# Edits to a minibinder against an HsdM-like protein

The target was an HsdM-like protein from Pseudomonadota.

Target sequence: MNVQLHNELKSDIWEIANRLRGPYRPPQYRLVMLPMVVLRRLDCVLEPTKDAVLKQYKKLTAQKMPRNAMERLLGKAADPSRQYPLYNTSPFTFAKLLGDAENIAPNLVSYINGFSPTARAIFDRFKFNDQIEKLDSSNRLFTIVKAMADVDLHPDRIDNLQMGYPPR

Starting binder sequence: MMTRAERELRRERLLERLEKMIDKIYPKFFKKYDDYFDDDGFPGPPNPDDFQDKFLYHFLPFLYPVEKILLNQ

Here is the predicted structure of the unmutated complex.
């Protein structure tokens, strides 16, 4: 990742984190920011094959495919090069979530529940649903999701999220 | 060559380690800000630019291990 792109991403992350001021104290910012950045990255990574995954999901469900086989085939539909499956079977993306501001919270929970097991486990470990509820009740969820949707984390722009080194 | 059960155990141990880093290790760097209040009683750091640098320095290193687990497993 070049220095200019790295600095743009850092600025984007900070500007969004700064919107947590009030309902969140500084040690708690990571409770939102880490899951949200990861979620947006997965949204971007999965975008090119999302429609194919949804078509395969409908087909395999109609065939009553056993769960383990379904997970492997959905993972291959998303990206056959990965050791473990990574996909999402919900109808949502960030773009579609923004189309229904009134239901953003339950729709975002549904989006997260549609992930393959490893990704869902990460969001469960971060207890992100608790933060979704808190953001929604403080009228911050839609604006945070909207701001995050403007951060372009597609793999052809950003190869990986290695951000441990400050800019030069 | 690892079995399926061995791969799943390794993944679970990595997730537990990440959870501890995020929930126990990361907050230590910001503990002093937890009780901070400005003159208007609004929680926040006394110097936003200093907090921005500390936030980015301590937050950004967690993104890559999480992505590596998700994308390169």
């Amino acid at each position: 990742m070049n220095v200019q792109l790295h600095n743009e991403l850092k600025s984007d992350i900070w500007e969004i984190a700064n919107r947590l001021r009030g309902p969140y104290r500084p040690p708690q910012y990571r409770l939102v920011m880490l899951p949200m950045v990861v979620l947006r990255r997965l949204d971007c990574v999965l975008e090119p094959t999302k429609d194919a995954v949804l078509k395969q999901y409908k087909k395999l469900t109609a065939q009553k495919m056993p769960r383990n086989a379904m997970e492997r085939l959905l993972g291959k539909a998303a990206d056959p090069s990965r050791q473990y499956p990574l996909y999402n079977t919900s109808p949502f993306t960030f773009a579609k979530l923004l189309g229904d501001a009134e239901n953003i919270a339950p729709n975002l929970v549904s989006y997260i529940n549609g992930f393959s097991p490893t990704a869902r486990a990460i969001f469960d470990r971060f207890k992100f649903n608790d933060q979704i509820e808190k953001l929604d009740s403080s009228n911050r969820l839609f604006t945070i999701v909207k701001a995050m949707a403007d951060v372009d984390l597609h793999p052809d722009r950003i190869d990986n999220l290695q951000m441990g080194y400050p800019p030069r | 060559m690892m079995t399926r059960a061995e791969r799943e155990l390794r993944r679970e141990r990595l997730l537990e380690r990440l959870e501890k880093m995020i929930d126990k290790i990361y907050p230590k760097f910001f503990k002093k800000y937890d009780d901070y209040f400005d003159d208007d009683g609004f929680p926040g750091p006394p110097n936003p630019d200093d907090f921005q640098d500390k936030f980015l320095y301590h937050f950004l290193p967690f993104l890559y291990p999480v992505e590596k687990i998700l994308l390169n497993q």

All structures and effects on binding described here were computed, not measured, and may be mistaken.

## E67R

The edit E67R sharply decreased predicted affinity relative to the starting design, which served as the first reference. In the binder's second helix, E67 had formed a salt bridge with target R41 and a hydrogen bond to the backbone of target L161. The candidate could not be placed reliably on the target, probably because arginine set one positive charge against another.

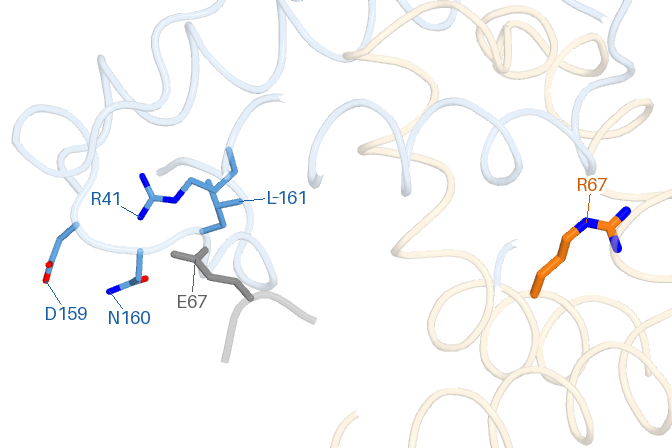
E67R overlaid on the reference pose near target R41, N160 and L161, with the old side chain in gray, the new one in orange and target residues in blue. Only one of the repeated predictions is pictured each time, with dashes for its possible hydrogen bonds; some don't hold up in repeat predictions, and the text doesn't count them.

## F42A

Predicted affinity was essentially unchanged by F42A. In the loop between the binder's helices, F42 had rested against target G22, whereas alanine made no lasting contact. The ring's contact therefore appeared dispensable, and the reference was retained.

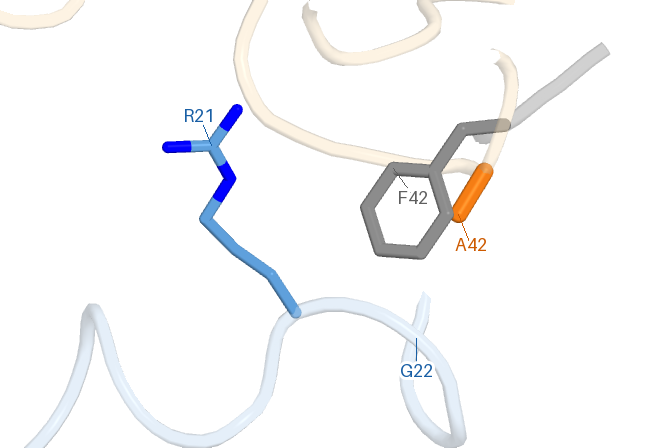
F42A beside target R21 and G22.

## L70S

With L70S, predicted affinity decreased greatly. Near the end of the second helix, binder L70 had sat among target L42, T118, A119 and I122, a largely nonpolar group. No dependable binding pose emerged for the candidate. A small, polar serine presumably could not replace the hydrophobic surface that leucine buried there.

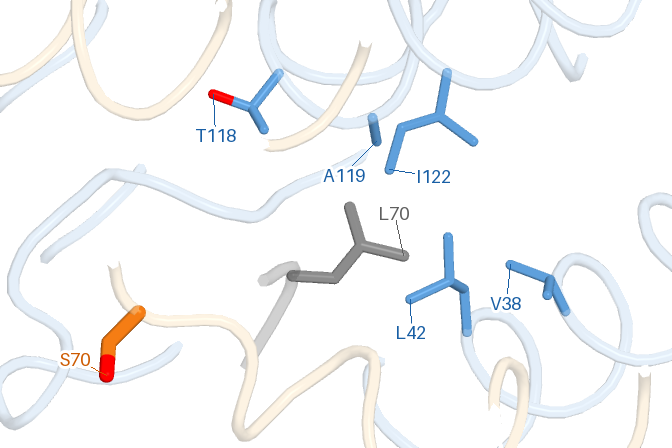
L70S superimposed on the reference pose, with target V38, L42, T118, A119 and I122.

## F42Y

F42Y left predicted affinity about where it was. Tyrosine preserved the aromatic ring but, like alanine, did not maintain the contact with target G22. This loop position seemed to contribute little, and the edit was not kept.

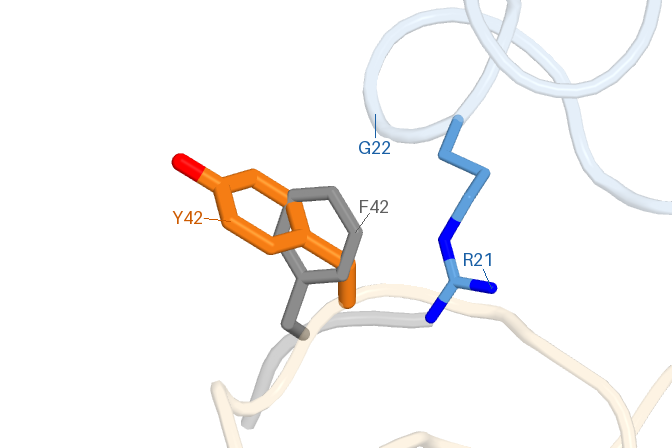
F42Y near target R21 and G22.

## E19P

The E19P candidate showed a decrease in predicted affinity. Binder E19, in the first helix, had formed a salt bridge with target R125, which proline only grazed. The bridge from binder E12 to the same arginine also disappeared, as did the contact of binder R7 with target Y84. Proline lacks a backbone amide hydrogen and may have disturbed the helix while offering little in return.

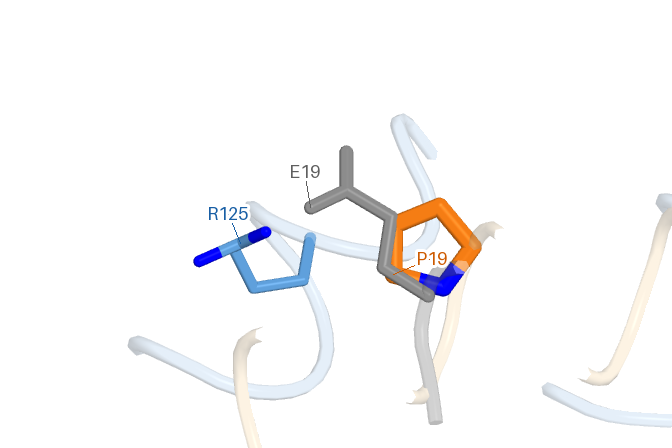
E19P opposite target R125.

## E19I

E19I produced a large increase in predicted affinity. Isoleucine gave up the salt bridge but lay against target R125 and F126, suggesting that nonpolar contact with the arginine's aliphatic stem and the aromatic ring was worth more here than a charge pair. The loss of the bridge alone was thus unlikely to explain the proline result.

Elsewhere, binder E8 gained contact with target Y84, binder E16 reached target R125, and binder Y26 formed a hydrogen bond to the backbone of target P26. Binder R11 lost its hold on target T118, and the E12 salt bridge was again absent. This candidate became the reference.

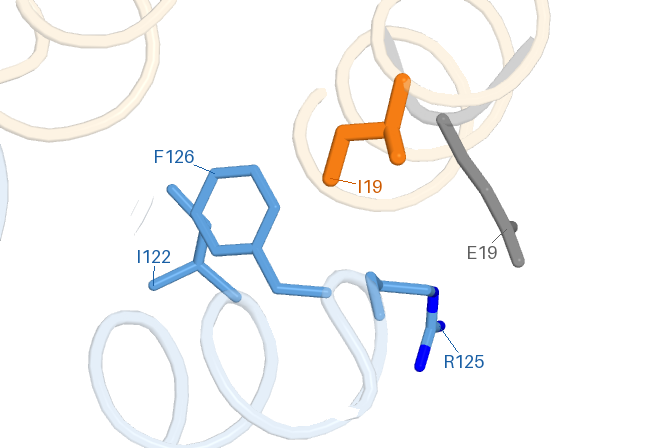
E19I with target I122, R125 and F126.

## E16D

No appreciable change in predicted affinity followed E16D. In the first helix, binder E16 had leaned against target R125, and the shorter aspartate kept that contact while adding a salt bridge. Charge pairs near solvent often yield little because both partners must shed water, which may have applied here. The E19I design remained the reference.

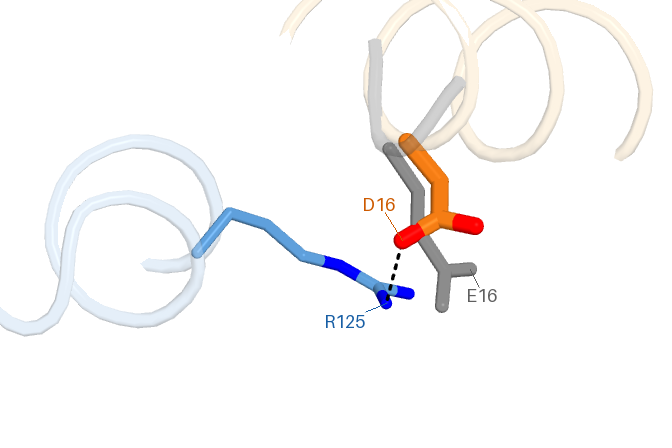
E16D next to target R125.

## L56F

L56F decreased predicted affinity substantially. From the second helix, binder L56 had contacted target K10, W14 and Y165. Phenylalanine kept K10 and reached I13 but lost both aromatic partners. The hydrogen bonds from binder Q52 to target W14 and from binder Y26 to target P26 were also lost. The larger, rigid ring apparently fitted this space poorly and displaced its neighbors.

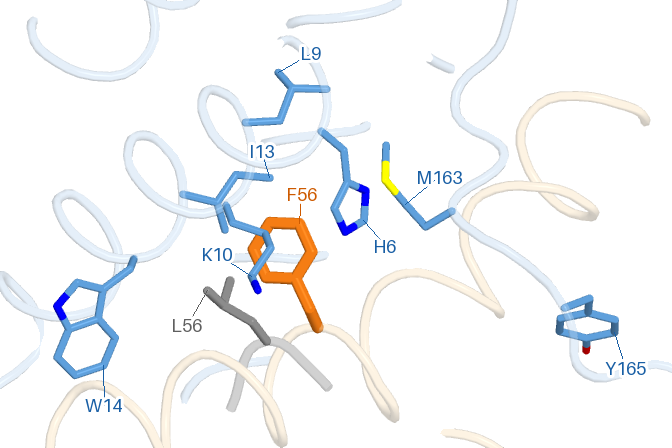
L56F among target residues including K10, I13, W14 and Y165.

## L70G

Predicted affinity decreased steeply with L70G. In the reference, binder L70 lay against target L42, A119 and I122; with glycine, the binding pose was uncertain. Glycine may also have loosened the helix, but the similar result with serine pointed to the missing hydrophobic side chain as the shared cause.

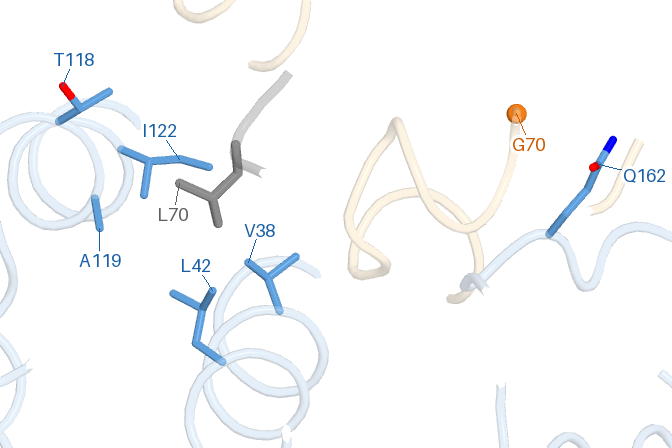
L70G mapped onto the reference pose, with target residues including L42, A119 and I122.

## F30L

The edit F30L caused a large decrease in predicted affinity. Binder F30, late in the first helix, had covered target P26 and P27, and the leucine candidate had no well-defined pose. Aromatic faces stack favorably on proline rings, so hydrophobicity without that flat surface was probably insufficient.

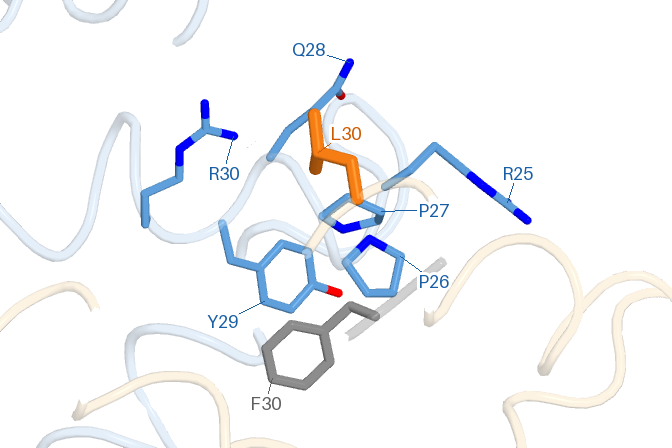
F30L overlaid on the reference pose beside the target segment from R25 to R30.

## F59V

For F59V, predicted affinity decreased markedly. From the middle of the second helix, binder F59 had spanned target I13, R30, M33 and L34, whereas valine reached only L34. Binder I22 also lost contact with target L34, and binder F51 with target W14. New contacts from binder D34 and P45 did not compensate, consistent with the small side chain leaving a central hydrophobic site underfilled.

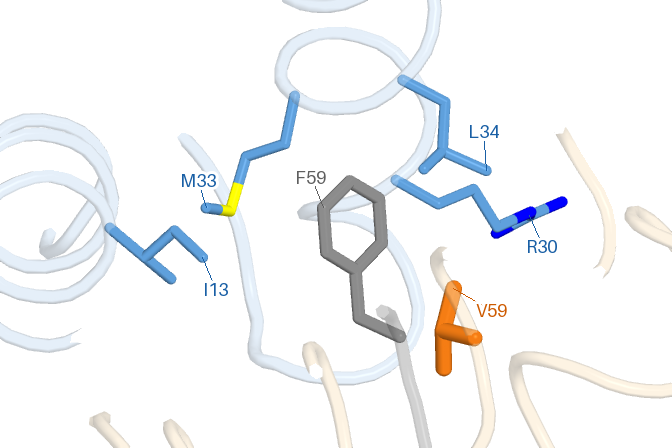
F59V facing target I13, R30, M33 and L34.

## Y36E

Y36E led to a strong decrease in predicted affinity. Binder Y36, at the end of the first helix, had made a hydrogen bond to target R25 through its backbone, and the candidate could not be positioned with confidence. The contacts did not explain this, since glutamate has the same backbone groups. Losing the ring, or adding charge among the binder's nearby aspartates, might have altered the local fold.

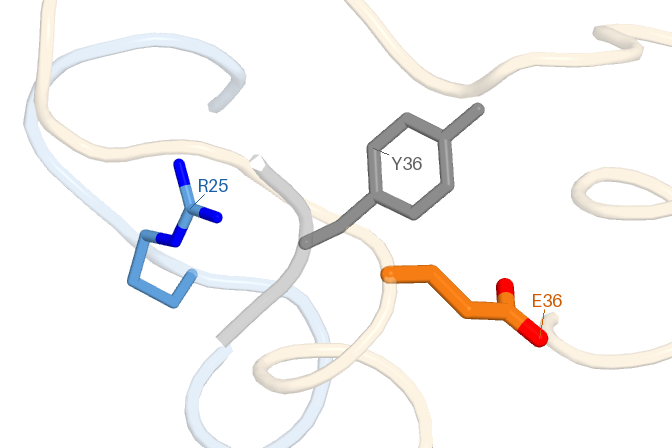
Y36E superimposed on the reference pose near target R25.

## D53S

Predicted affinity increased with D53S. Early in the second helix, binder D53 had only brushed target Y165, and serine made no persistent contact. The gains appeared elsewhere: binder D34 formed a salt bridge with target R25, and binder F37 settled against target R21. Meanwhile, the backbone hydrogen bond of binder Y36 and the contact of binder P45 with target R21 were lost.

The benefit was probably indirect, perhaps a small adjustment of the neighboring loop, although the contacts did not establish a cause. The E19I/D53S design became the reference.

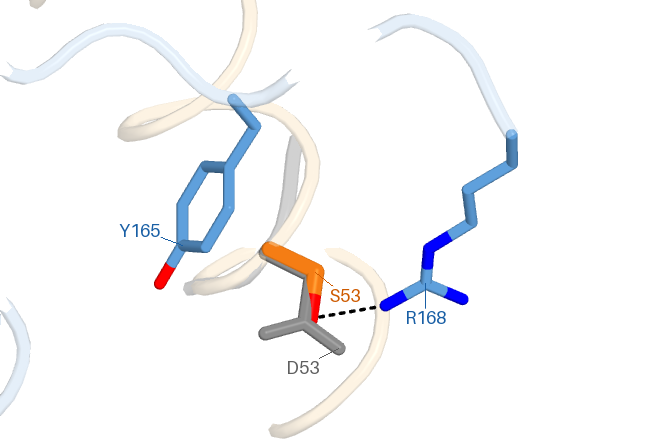
D53S with target Y165 and R168.

## F59N

The F59N candidate suffered a large decrease in predicted affinity. Like valine, asparagine retained target L34 but lost I13, R30 and M33. Binder Y26 also lost its contacts with target P26 and P27, and a new hydrogen bond from binder S53 to target K10 did not make up the difference. That polar and nonpolar replacements both fared poorly suggested a need for the size and reach of phenylalanine.

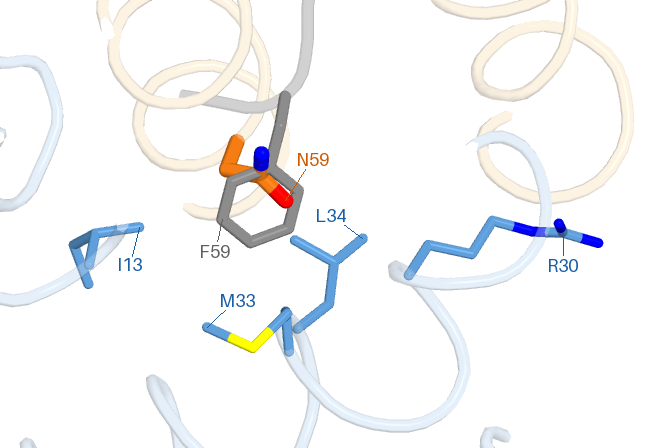
F59N among target I13, R30, M33 and L34.

## P27D

P27D decreased predicted affinity severely. Binder P27, within the first helix, had rested against target R30. Although aspartate could in principle have paired with that arginine, no credible pose was obtained. The proline may have supplied both a compact nonpolar surface and a bend that oriented the neighboring binder residues Y26 and F30.

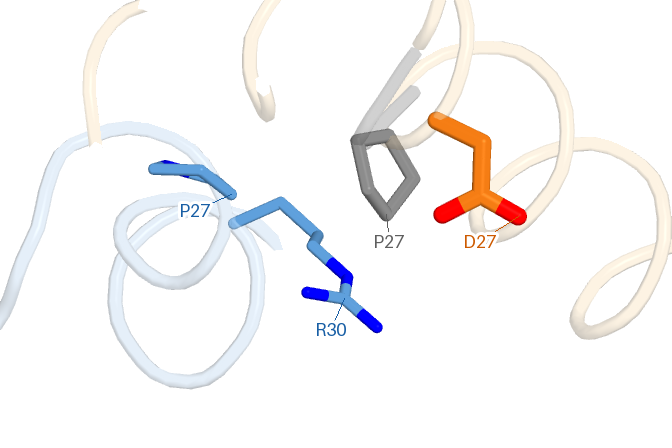
Binder edit P27D mapped onto the reference pose, with target P27 and R30.

## Q52K

Q52K brought a decrease in predicted affinity. Near the start of the second helix, binder Q52 had both touched target W14 and formed a hydrogen bond with it. Lysine kept the contact but not the bond, plausibly because it cannot accept a hydrogen bond from the indole NH. Binder F37 also lost its contacts with target R21, R25 and P26, although binder D38 gained a salt bridge to target R21.

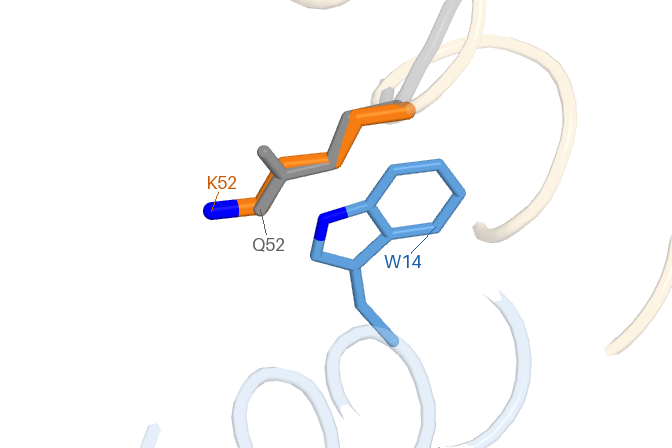
Q52K against target W14.

## Y26H

A large decrease in predicted affinity accompanied Y26H. In the first helix, binder Y26 had lain against target P27 and R30 and formed a hydrogen bond to the backbone of target P26. The candidate's placement on the target was unreliable. Histidine is shorter and more polar, and probably could neither reach the same backbone group nor cover the same surface.

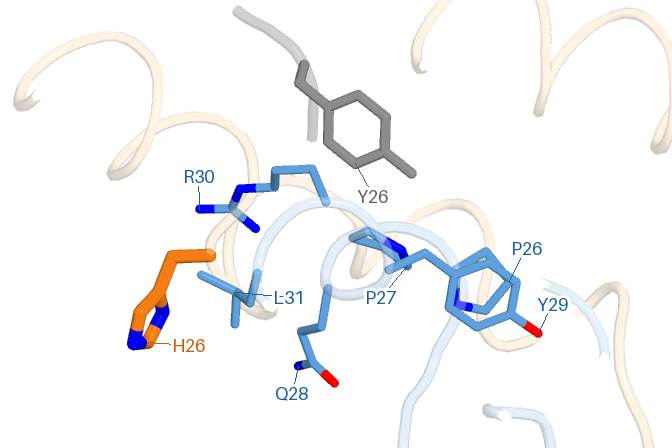
Y26H overlaid on the reference pose beside the target segment from P26 to L31.

## L63A

With L63A, predicted affinity decreased considerably. Binder L63, in the second helix, had fitted against target V37 and L161, while alanine barely reached target L34 and L161. Binder F59 shifted toward target V37 and away from target R30, and binder Y26 lost its hydrogen bond to target P26. The edit likely opened a cavity that neighboring side chains could not fill without giving up contacts of their own.

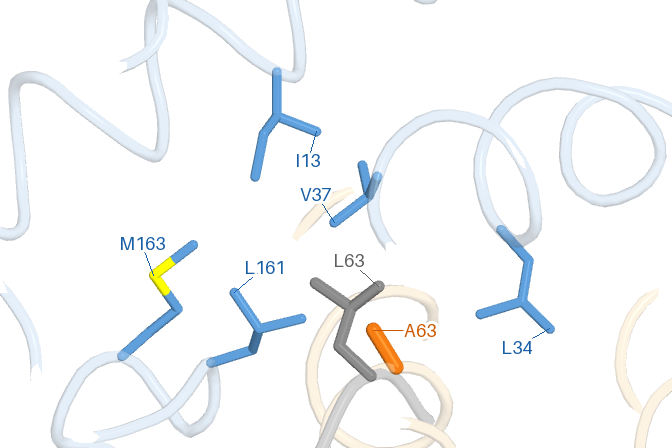
L63A with target I13, L34, V37, L161 and M163.

## Final design and the target's preferences

The best design was E19I/D53S, whose modelled interface was confident and whose predicted affinity was far higher than that of the starting design.

Final binder sequence: MMTRAERELRRERLLERLIKMIDKIYPKFFKKYDDYFDDDGFPGPPNPDDFQSKFLYHFLPFLYPVEKILLNQ

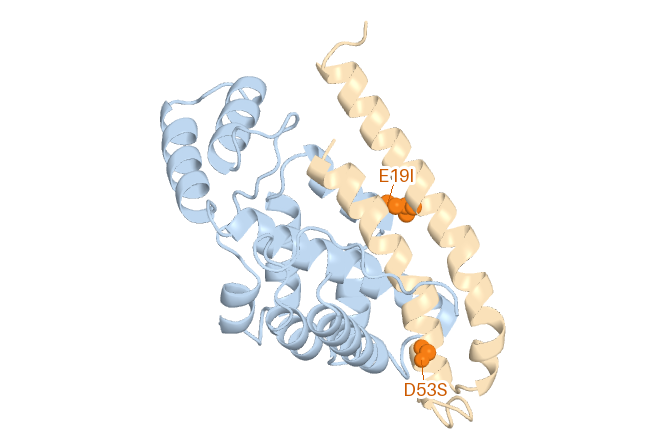
The whole final complex, with the target in pale blue, the binder in pale orange and the side chains changed by E19I/D53S as orange spheres.

The predictions favored a closely fitted hydrophobic face on the binder's second helix. This comprised L56 against target K10 and W14, F59 across target I13, M33 and L34, L63 against target V37 and L161, and L70 against target L42, A119 and I122. Smaller side chains at 59, 63 and 70 were strongly disfavored, as was a bulkier one at 56. Along the same helix, the preferred polar residues were the acidic E67, facing target R41, and the hydrogen-bonding Q52, facing target W14. Positive charge was unfavorable at both positions.

On the first helix, the predictions favored the aromatic Y26 and F30 over target P26 and P27, together with binder P27 against target R30. Position 19 did best with a nonpolar isoleucine beside target F126, whereas proline was detrimental. Tyrosine was preferred to glutamate at 36 and serine to aspartate at 53, for reasons that remained unclear, and positions 16 and 42 tolerated the edits tested. Overall, the predictions favored filling the target's nonpolar surfaces and preserving the charge pair with its R41 over pursuing salt bridges with its R125.